# Editing a nanobody against 3-isopropylmalate dehydratase

A strand, the loop after it and the neighbouring helices form the surface this nanobody covers on 3-isopropylmalate dehydratase from Bacteroidota. The structures and the effect of every edit are computed, not measured.

Target sequence: MYVRDLNGQQIEVTNLDQAIKQTGLFKEYSHKDESFSEFDKKQKAYWADMYEKLVALKERLSPH

Starting nanobody: QVQLQESGGGLVQPGGSLRLSCTASESILNFYAMGWYRQISGKERELVARIRIRSGRLDYSDSVKGRFTITRDNTKNTVYLQMNSLKRGDTAVYYCNAQRKRFPLIAHIWGQGTQVTVSS

Co-folded model of the target and the binder:
């Protein structure tokens, strides 16, 4: 199973359910220290995009 | 940005041999795996041969076992595919591939591809 990430890189998904779970956690992470604010914003965007693609992939594979 | 540079493709007669090379722009010890895929016209890209960098474990597709050999030279950041006893069915674009692993995701880095044509 494959998806393209936000940067166009091809990502192989070896366990779809685990990938959804982990990317769902990563997209919500923020450091308490405000000096990470711009890094956290970019990381959240990256993992939110990945999460949405993985959820969509799982929905396409599901029977009605 | 990692780049992969392939060389060694070309035209060869059935039963002939070719050796493909792929050089990475960084140490291949940084990868989880490195190897070769091919795309036969009208088909999806398929694994040909792969070496897992740390363990040295080799994976070959059934269609090439006993004919193709993957090797590496860590000092040159290069992997090689020795292709012997070539058949017309081996005609394809061969792509170098490198993998970075962050379980359960694997990022794939691709070369530009090199044409191998087996024809009399």
């Amino acid at each position: 199973m494959y998806v393209r990430d936000l940067n166009g890189q091809q990502i192989e998904v070896t366990n779809l359910d685990q990938a959804i779970k982990q990317t769902g956690l990563f997209k919500e992470y923020s450091h308490k220290d405000e000096s990470f604010s711009e890094f956290d914003k970019k990381q959240k965007a990256y993992w939110a995009d990945m999460y949405e693609k993985l959820v969509a992939l799982k929905e396409r594979l599901s029977p009605h | 940005q990692v780049q992969l540079q392939e060389s060694g493709g070309g035209l060869v007669q059935p039963g002939g041999s070719l050796r493909l090379s792929c050089t990475a722009s960084e140490s291949i010890l940084n990868f989880y795996a490195m190897g070769w895929y091919r795309q036969i016209s009208g088909k999806e890209r398929e694994l040909v041969a792969r070496i897992r960098i740390r363990s040295g474990r080799l994976d070959y597709s059934d269609s090439v076992k006993g004919r193709f050999t993957i090797t590496r030279d860590n000092t040159k950041n290069t992997v090689y595919l020795q292709m012997n006893s070539l058949k017309r069915g081996d005609t394809a674009v061969y792509y170098c591939n490198a993998q970075r692993k962050r379980f359960p995701l694997i990022a794939h880095i691709w070369g530009q591809g090199t044409q191998v044509t087996v024809s009399s």

Numbering is sequential along each chain, not by an antibody scheme. Edited residues always belong to the binder, whose CDR3 loop lies along the target's strand. The starting design is the first running best.

## Phenylalanine in place of Ile106, leucine in place of His108

Q: What do these two CDR3 edits do?

A: They are expected to hurt badly. Both original residues pair backbones with the strand, and His108 also hydrogen-bonds to target Glu12. Leucine's side chain cannot do that, though either edit could explain why the variant has no reliable placement.

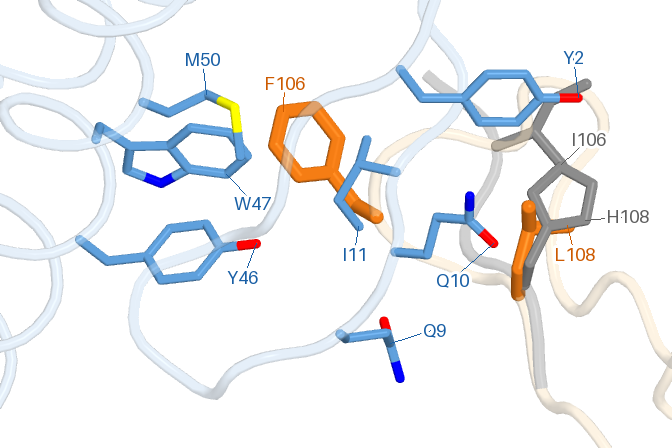
Phe106 and Leu108 overlaid on the earlier pose near target Tyr2, Gln10 and Trp47, with old side chains gray, new ones orange and target residues blue. Each close-up shows one of several predicted models, with close polar atoms joined by dashes; some don't hold up in repeat predictions, and the text doesn't count them.

## Tyrosine in place of Leu105

Q: How does an aromatic ring fare here?

A: It is expected to hurt. Leu105 nestles against the target's nonpolar Ile11, Val13 and Trp47. Tyrosine leaves the pose uncertain, perhaps because it is too bulky.

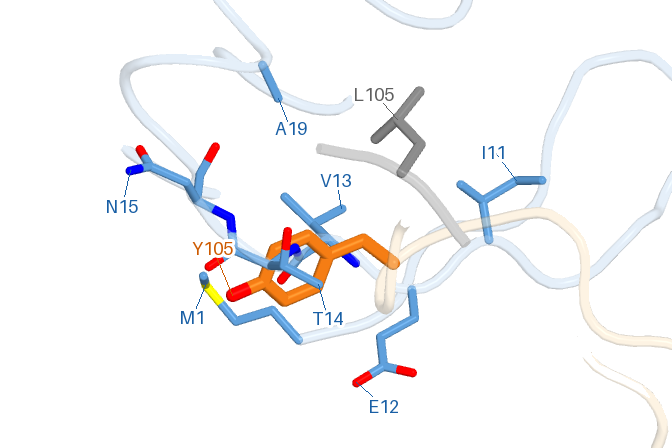
Tyr105 overlaid on the earlier pose near target Ile11, Val13 and Ala19.

## Lysine in place of Leu105

Q: What about a flexible, charged side chain?

A: Lysine is expected to hurt severely. No dependable pose emerges, plausibly because burying a charge in leucine's nonpolar patch is costly.

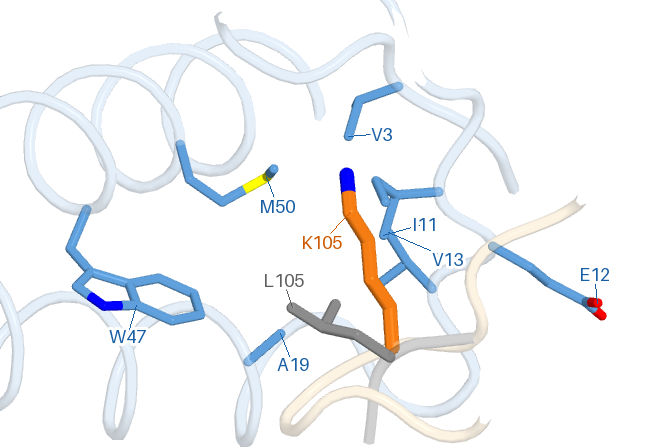
Lys105 overlaid on the earlier pose near target Ile11, Val13 and Trp47.

## Valine in place of Ile106, asparagine in place of His108

Q: What happens when both side chains shrink?

A: The pair is expected to hurt, and the binder's position becomes uncertain. Smaller residues may lose Ile106's packing against target Glu12 and Thr14, or His108's against target Tyr2 and Glu12.

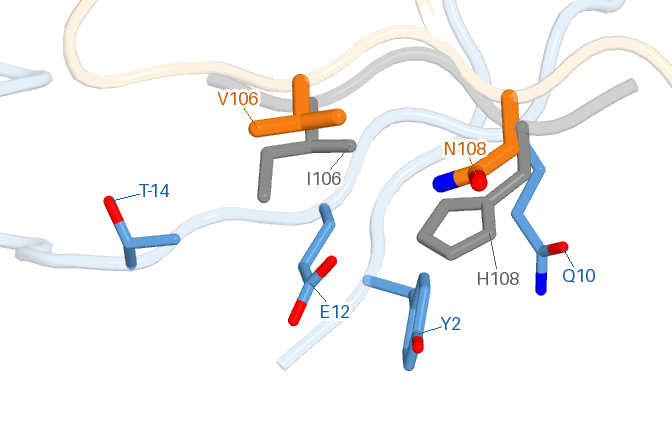
Val106 and Asn108 with target Tyr2, Gln10, Glu12 and Thr14.

## Tyrosine in place of Phe103

Q: Does an added hydroxyl matter?

A: It is expected to help, and this variant becomes the running best. Phenylalanine rested on target Gln18, whereas tyrosine touches and hydrogen-bonds to target Asn15. That bond may explain the gain, although binder His108 stops packing against target Glu12.

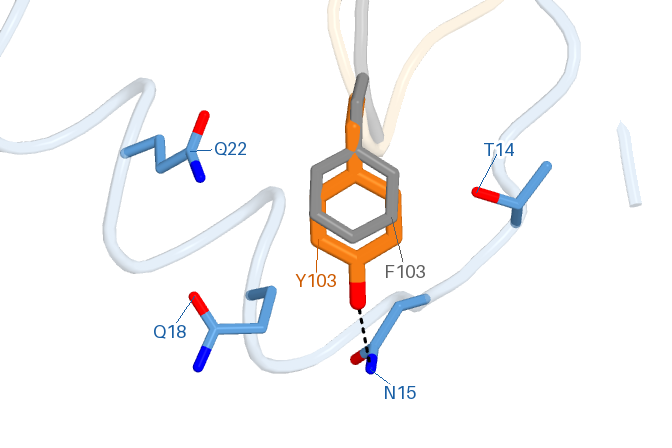
Tyr103 with target Asn15 and Gln18.

## Alanine in place of Tyr103, arginine in place of Ile106

Q: What follows from removing a ring and adding a charge?

A: Together they are expected to hurt greatly, leaving no trustworthy pose. Alanine cannot keep tyrosine's bond to target Asn15, and arginine may fit poorly against target Glu12 and Thr14. Their effects cannot be separated.

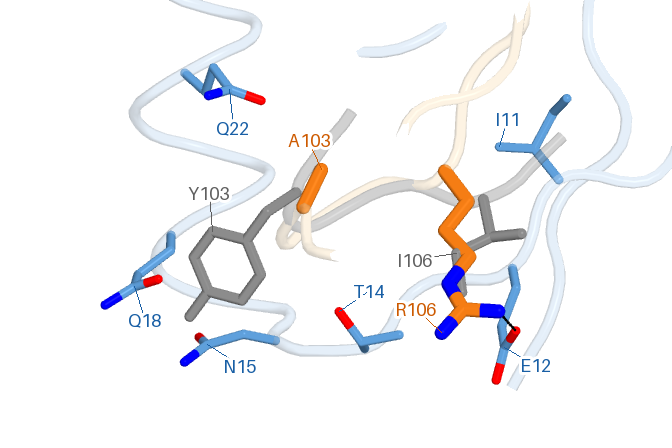
Ala103 and Arg106 with target Glu12, Thr14 and Asn15.

## Tyrosine in place of Arg52, aspartate in place of Pro104

Q: How does editing CDR2 and CDR3 together turn out?

A: The combination is expected to help, and both edits join the running best. Aspartate keeps proline's backbone bonds to target Thr14, adds one to target Gln22, and hydrogen-bonds to both through its side chain.

Binder Tyr103 trades its bond to target Asn15 for packing against target Gln22 and Phe26, while binder Leu105 exchanges target Trp47 for Ala19. Neither residue at 52 makes lasting contact, so aspartate is the likelier contributor, but this variant does not isolate it.

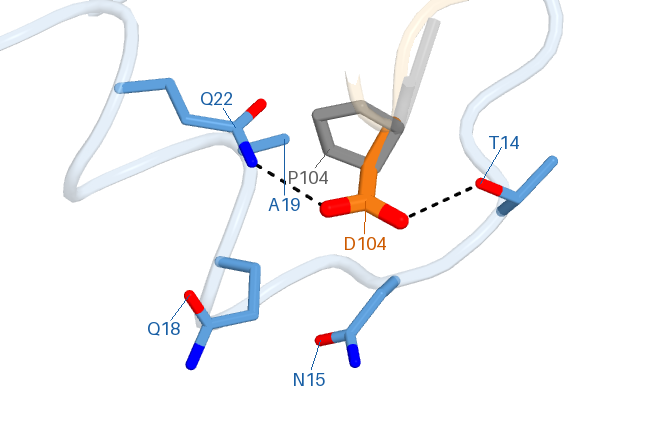
Asp104 with target Thr14, Asn15 and Gln22.

## Asparagine in place of His108

Q: Can an amide stand in for histidine?

A: This edit is expected to hurt sharply. His108 bonds to target Gln10 through its backbone and to target Glu12 through its side chain. The shorter asparagine may not reach that glutamate, and the pose is unresolved.

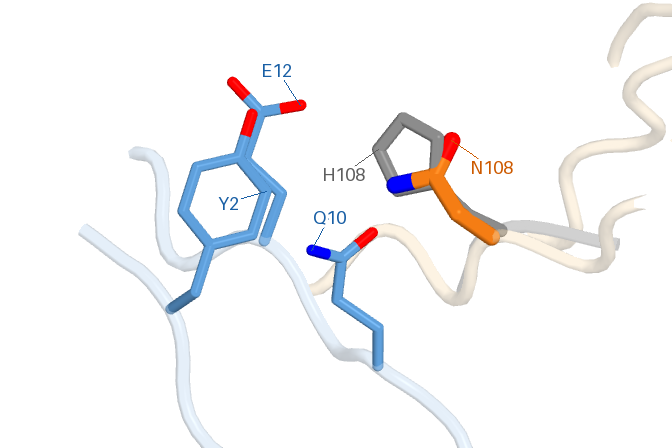
Asn108 with target Tyr2, Gln10 and Glu12.

## Asparagine in place of Asp104, histidine in place of Ala107

Q: What comes of neutralizing one position and enlarging another?

A: Doing both is expected to hurt considerably. Asparagine loses aspartate's side-chain bond to target Thr14 and backbone bond to target Gln22. Where alanine touched target Gln9, histidine hydrogen-bonds to it and leans on target Ile11. The lost bonds may outweigh this, or histidine may crowd the strand.

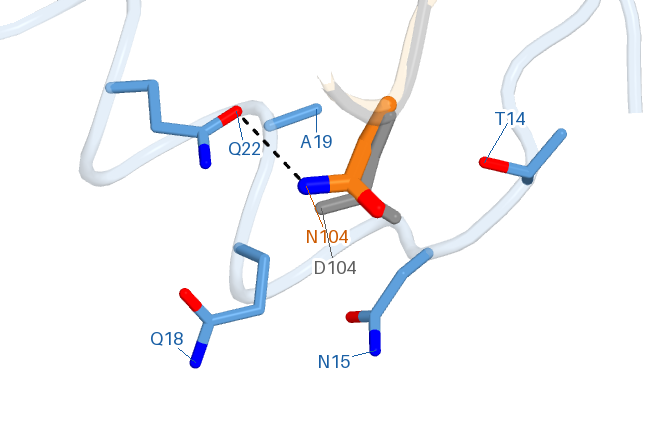
Asn104 with target Thr14, Ala19 and Gln22.

## Isoleucine in place of Tyr103

Q: How does a branched side chain compare with the ring?

A: Isoleucine is expected to hurt heavily, and the binder cannot be placed reliably. Tyrosine's flat ring probably covers target Gln22 and Phe26 in a way isoleucine cannot.

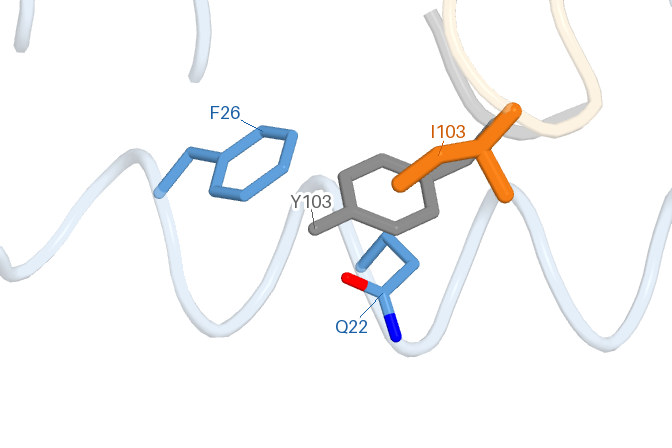
Ile103 with target Gln22 and Phe26.

## Serine in place of Arg102

Q: What does shortening this residue do?

A: Little change is expected, so the running best keeps arginine. Arg102 lies against target Trp47 and serine makes no consistent contact, suggesting that this packing contributes little.

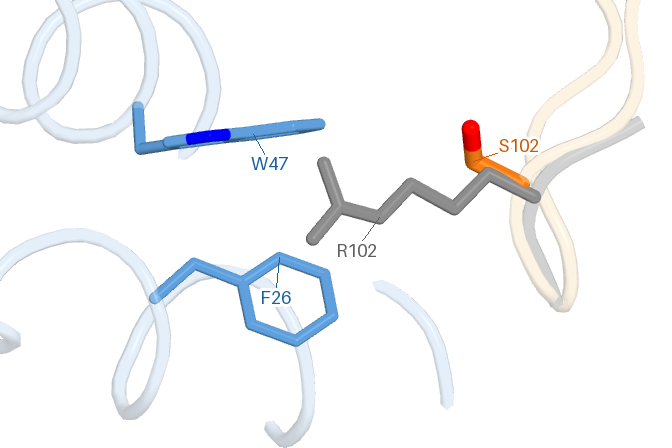
Ser102 with target Phe26 and Trp47.

## Glutamate in place of Ile106

Q: Does an acid suit this position?

A: It is expected to hurt badly. Ile106 pairs backbones with target Glu12 and touches target Thr14. Repulsion between the two glutamates could explain the lack of a settled pose.

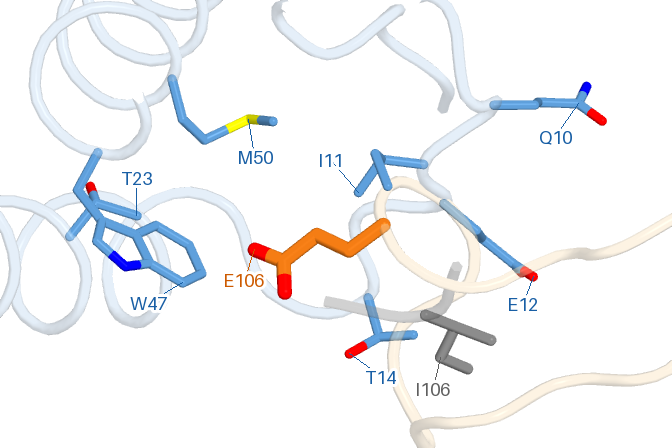
Glu106 overlaid on the earlier pose near target Ile11, Glu12 and Thr14.

## Tryptophan in place of Ile106

Q: And a larger hydrophobic residue?

A: Tryptophan is expected to hurt greatly too, with no convincing pose. Isoleucine's compact, strand-favoring shape may suit the space beside target Glu12 and Thr14 better.

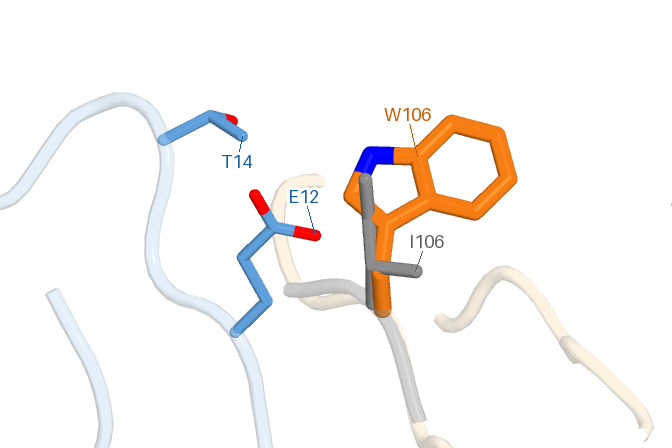
Trp106 with target Glu12 and Thr14.

## Arginine in place of Lys101

Q: Does exchanging positive residues at 101 make a difference?

A: The exchange is expected to help, giving a new running best. Lysine had no regular partner, but arginine hydrogen-bonds to target Thr14, probably through its longer reach and extra donors. Binder Leu105 also regains contact with target Trp47.

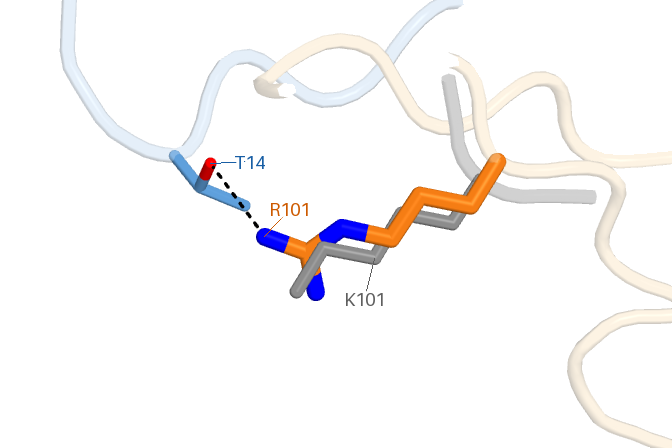
Arg101 with target Thr14.

## Lysine in place of Arg100

Q: What about the reverse exchange next door?

A: It is expected to be roughly neutral, and Arg100 stays. Neither side chain steadily engages the target, which may be why.

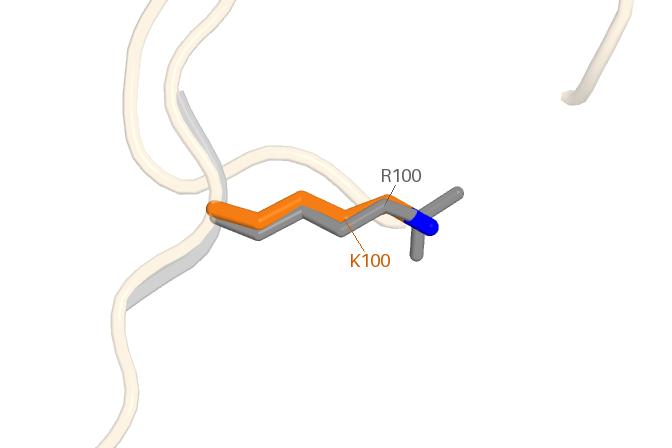
Lys100, with no target residue near enough to draw.

## Alanine in place of Asp104

Q: What happens without the carboxylate?

A: Its removal is expected to hurt. Alanine retains the backbone bonds to target Thr14 and Gln22 and settles against target Gln18 and Ala19. Both side-chain hydrogen bonds vanish, suggesting that they matter.

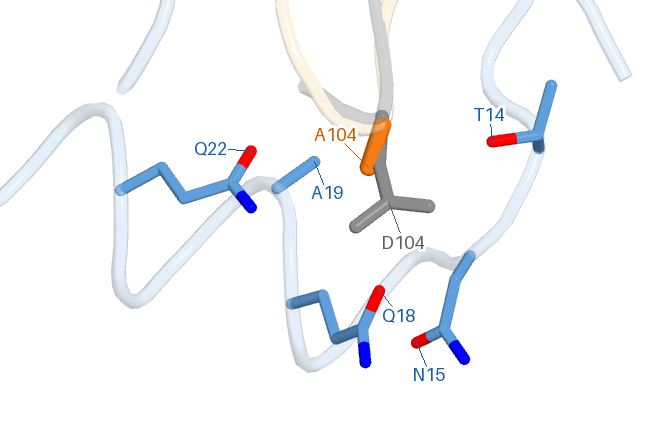
Ala104 with target Thr14, Gln18, Ala19 and Gln22.

## Tyrosine in place of Leu105, in the edited loop

Q: How does tyrosine fare with different neighbours?

A: Here it is expected to hurt severely. Leucine now fits among target Ile11, Val13, Ala19 and Trp47. The larger ring again gives no clear pose, consistent with a snug site.

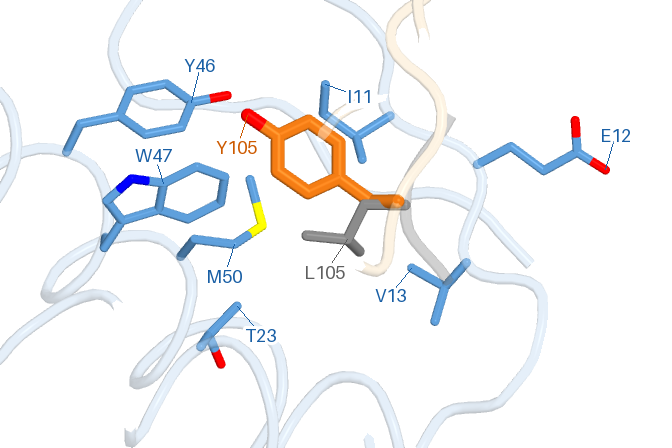
Tyr105 overlaid on the earlier pose near target Ile11, Val13 and Trp47.

## The resulting design

The overall best carries Tyr52, Arg101, Tyr103 and Asp104. It is predicted to be far better than the start, with a confidently modelled interface.

Final nanobody: QVQLQESGGGLVQPGGSLRLSCTASESILNFYAMGWYRQISGKERELVARIYIRSGRLDYSDSVKGRFTITRDNTKNTVYLQMNSLKRGDTAVYYCNAQRRRYDLIAHIWGQGTQVTVSS

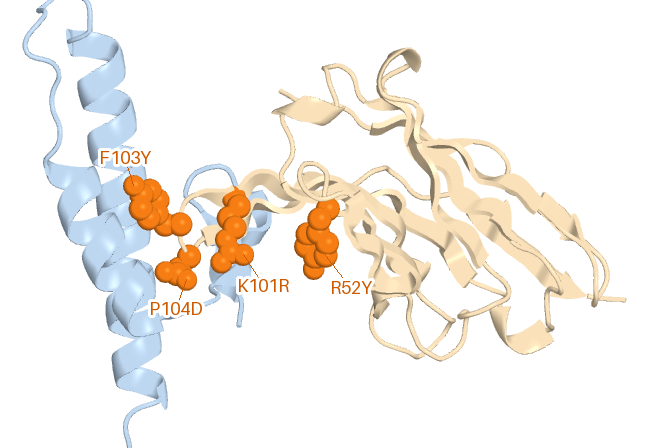
The final complex, with the target pale blue, the binder pale orange and changed side chains as orange spheres.

## What this target wants

The predictions favor a CDR3 that pairs backbones with target Gln10, Glu12 and Thr14 through binder positions 108, 106 and 104. Along that stretch, they prefer histidine at 108 to bond with target Glu12, compact isoleucine at 106, leucine at 105 for the nonpolar patch, and aspartate at 104 to bond with target Thr14 and Gln22. Tyrosine at 103 covers target Phe26, and arginine at 101 reaches target Thr14.

Binder positions 100 and 102 tolerate the replacements tried. The predictions argue against lysine or tyrosine at 105, glutamate or tryptophan at 106, asparagine at 108, and losing either the ring at 103 or the carboxylate at 104.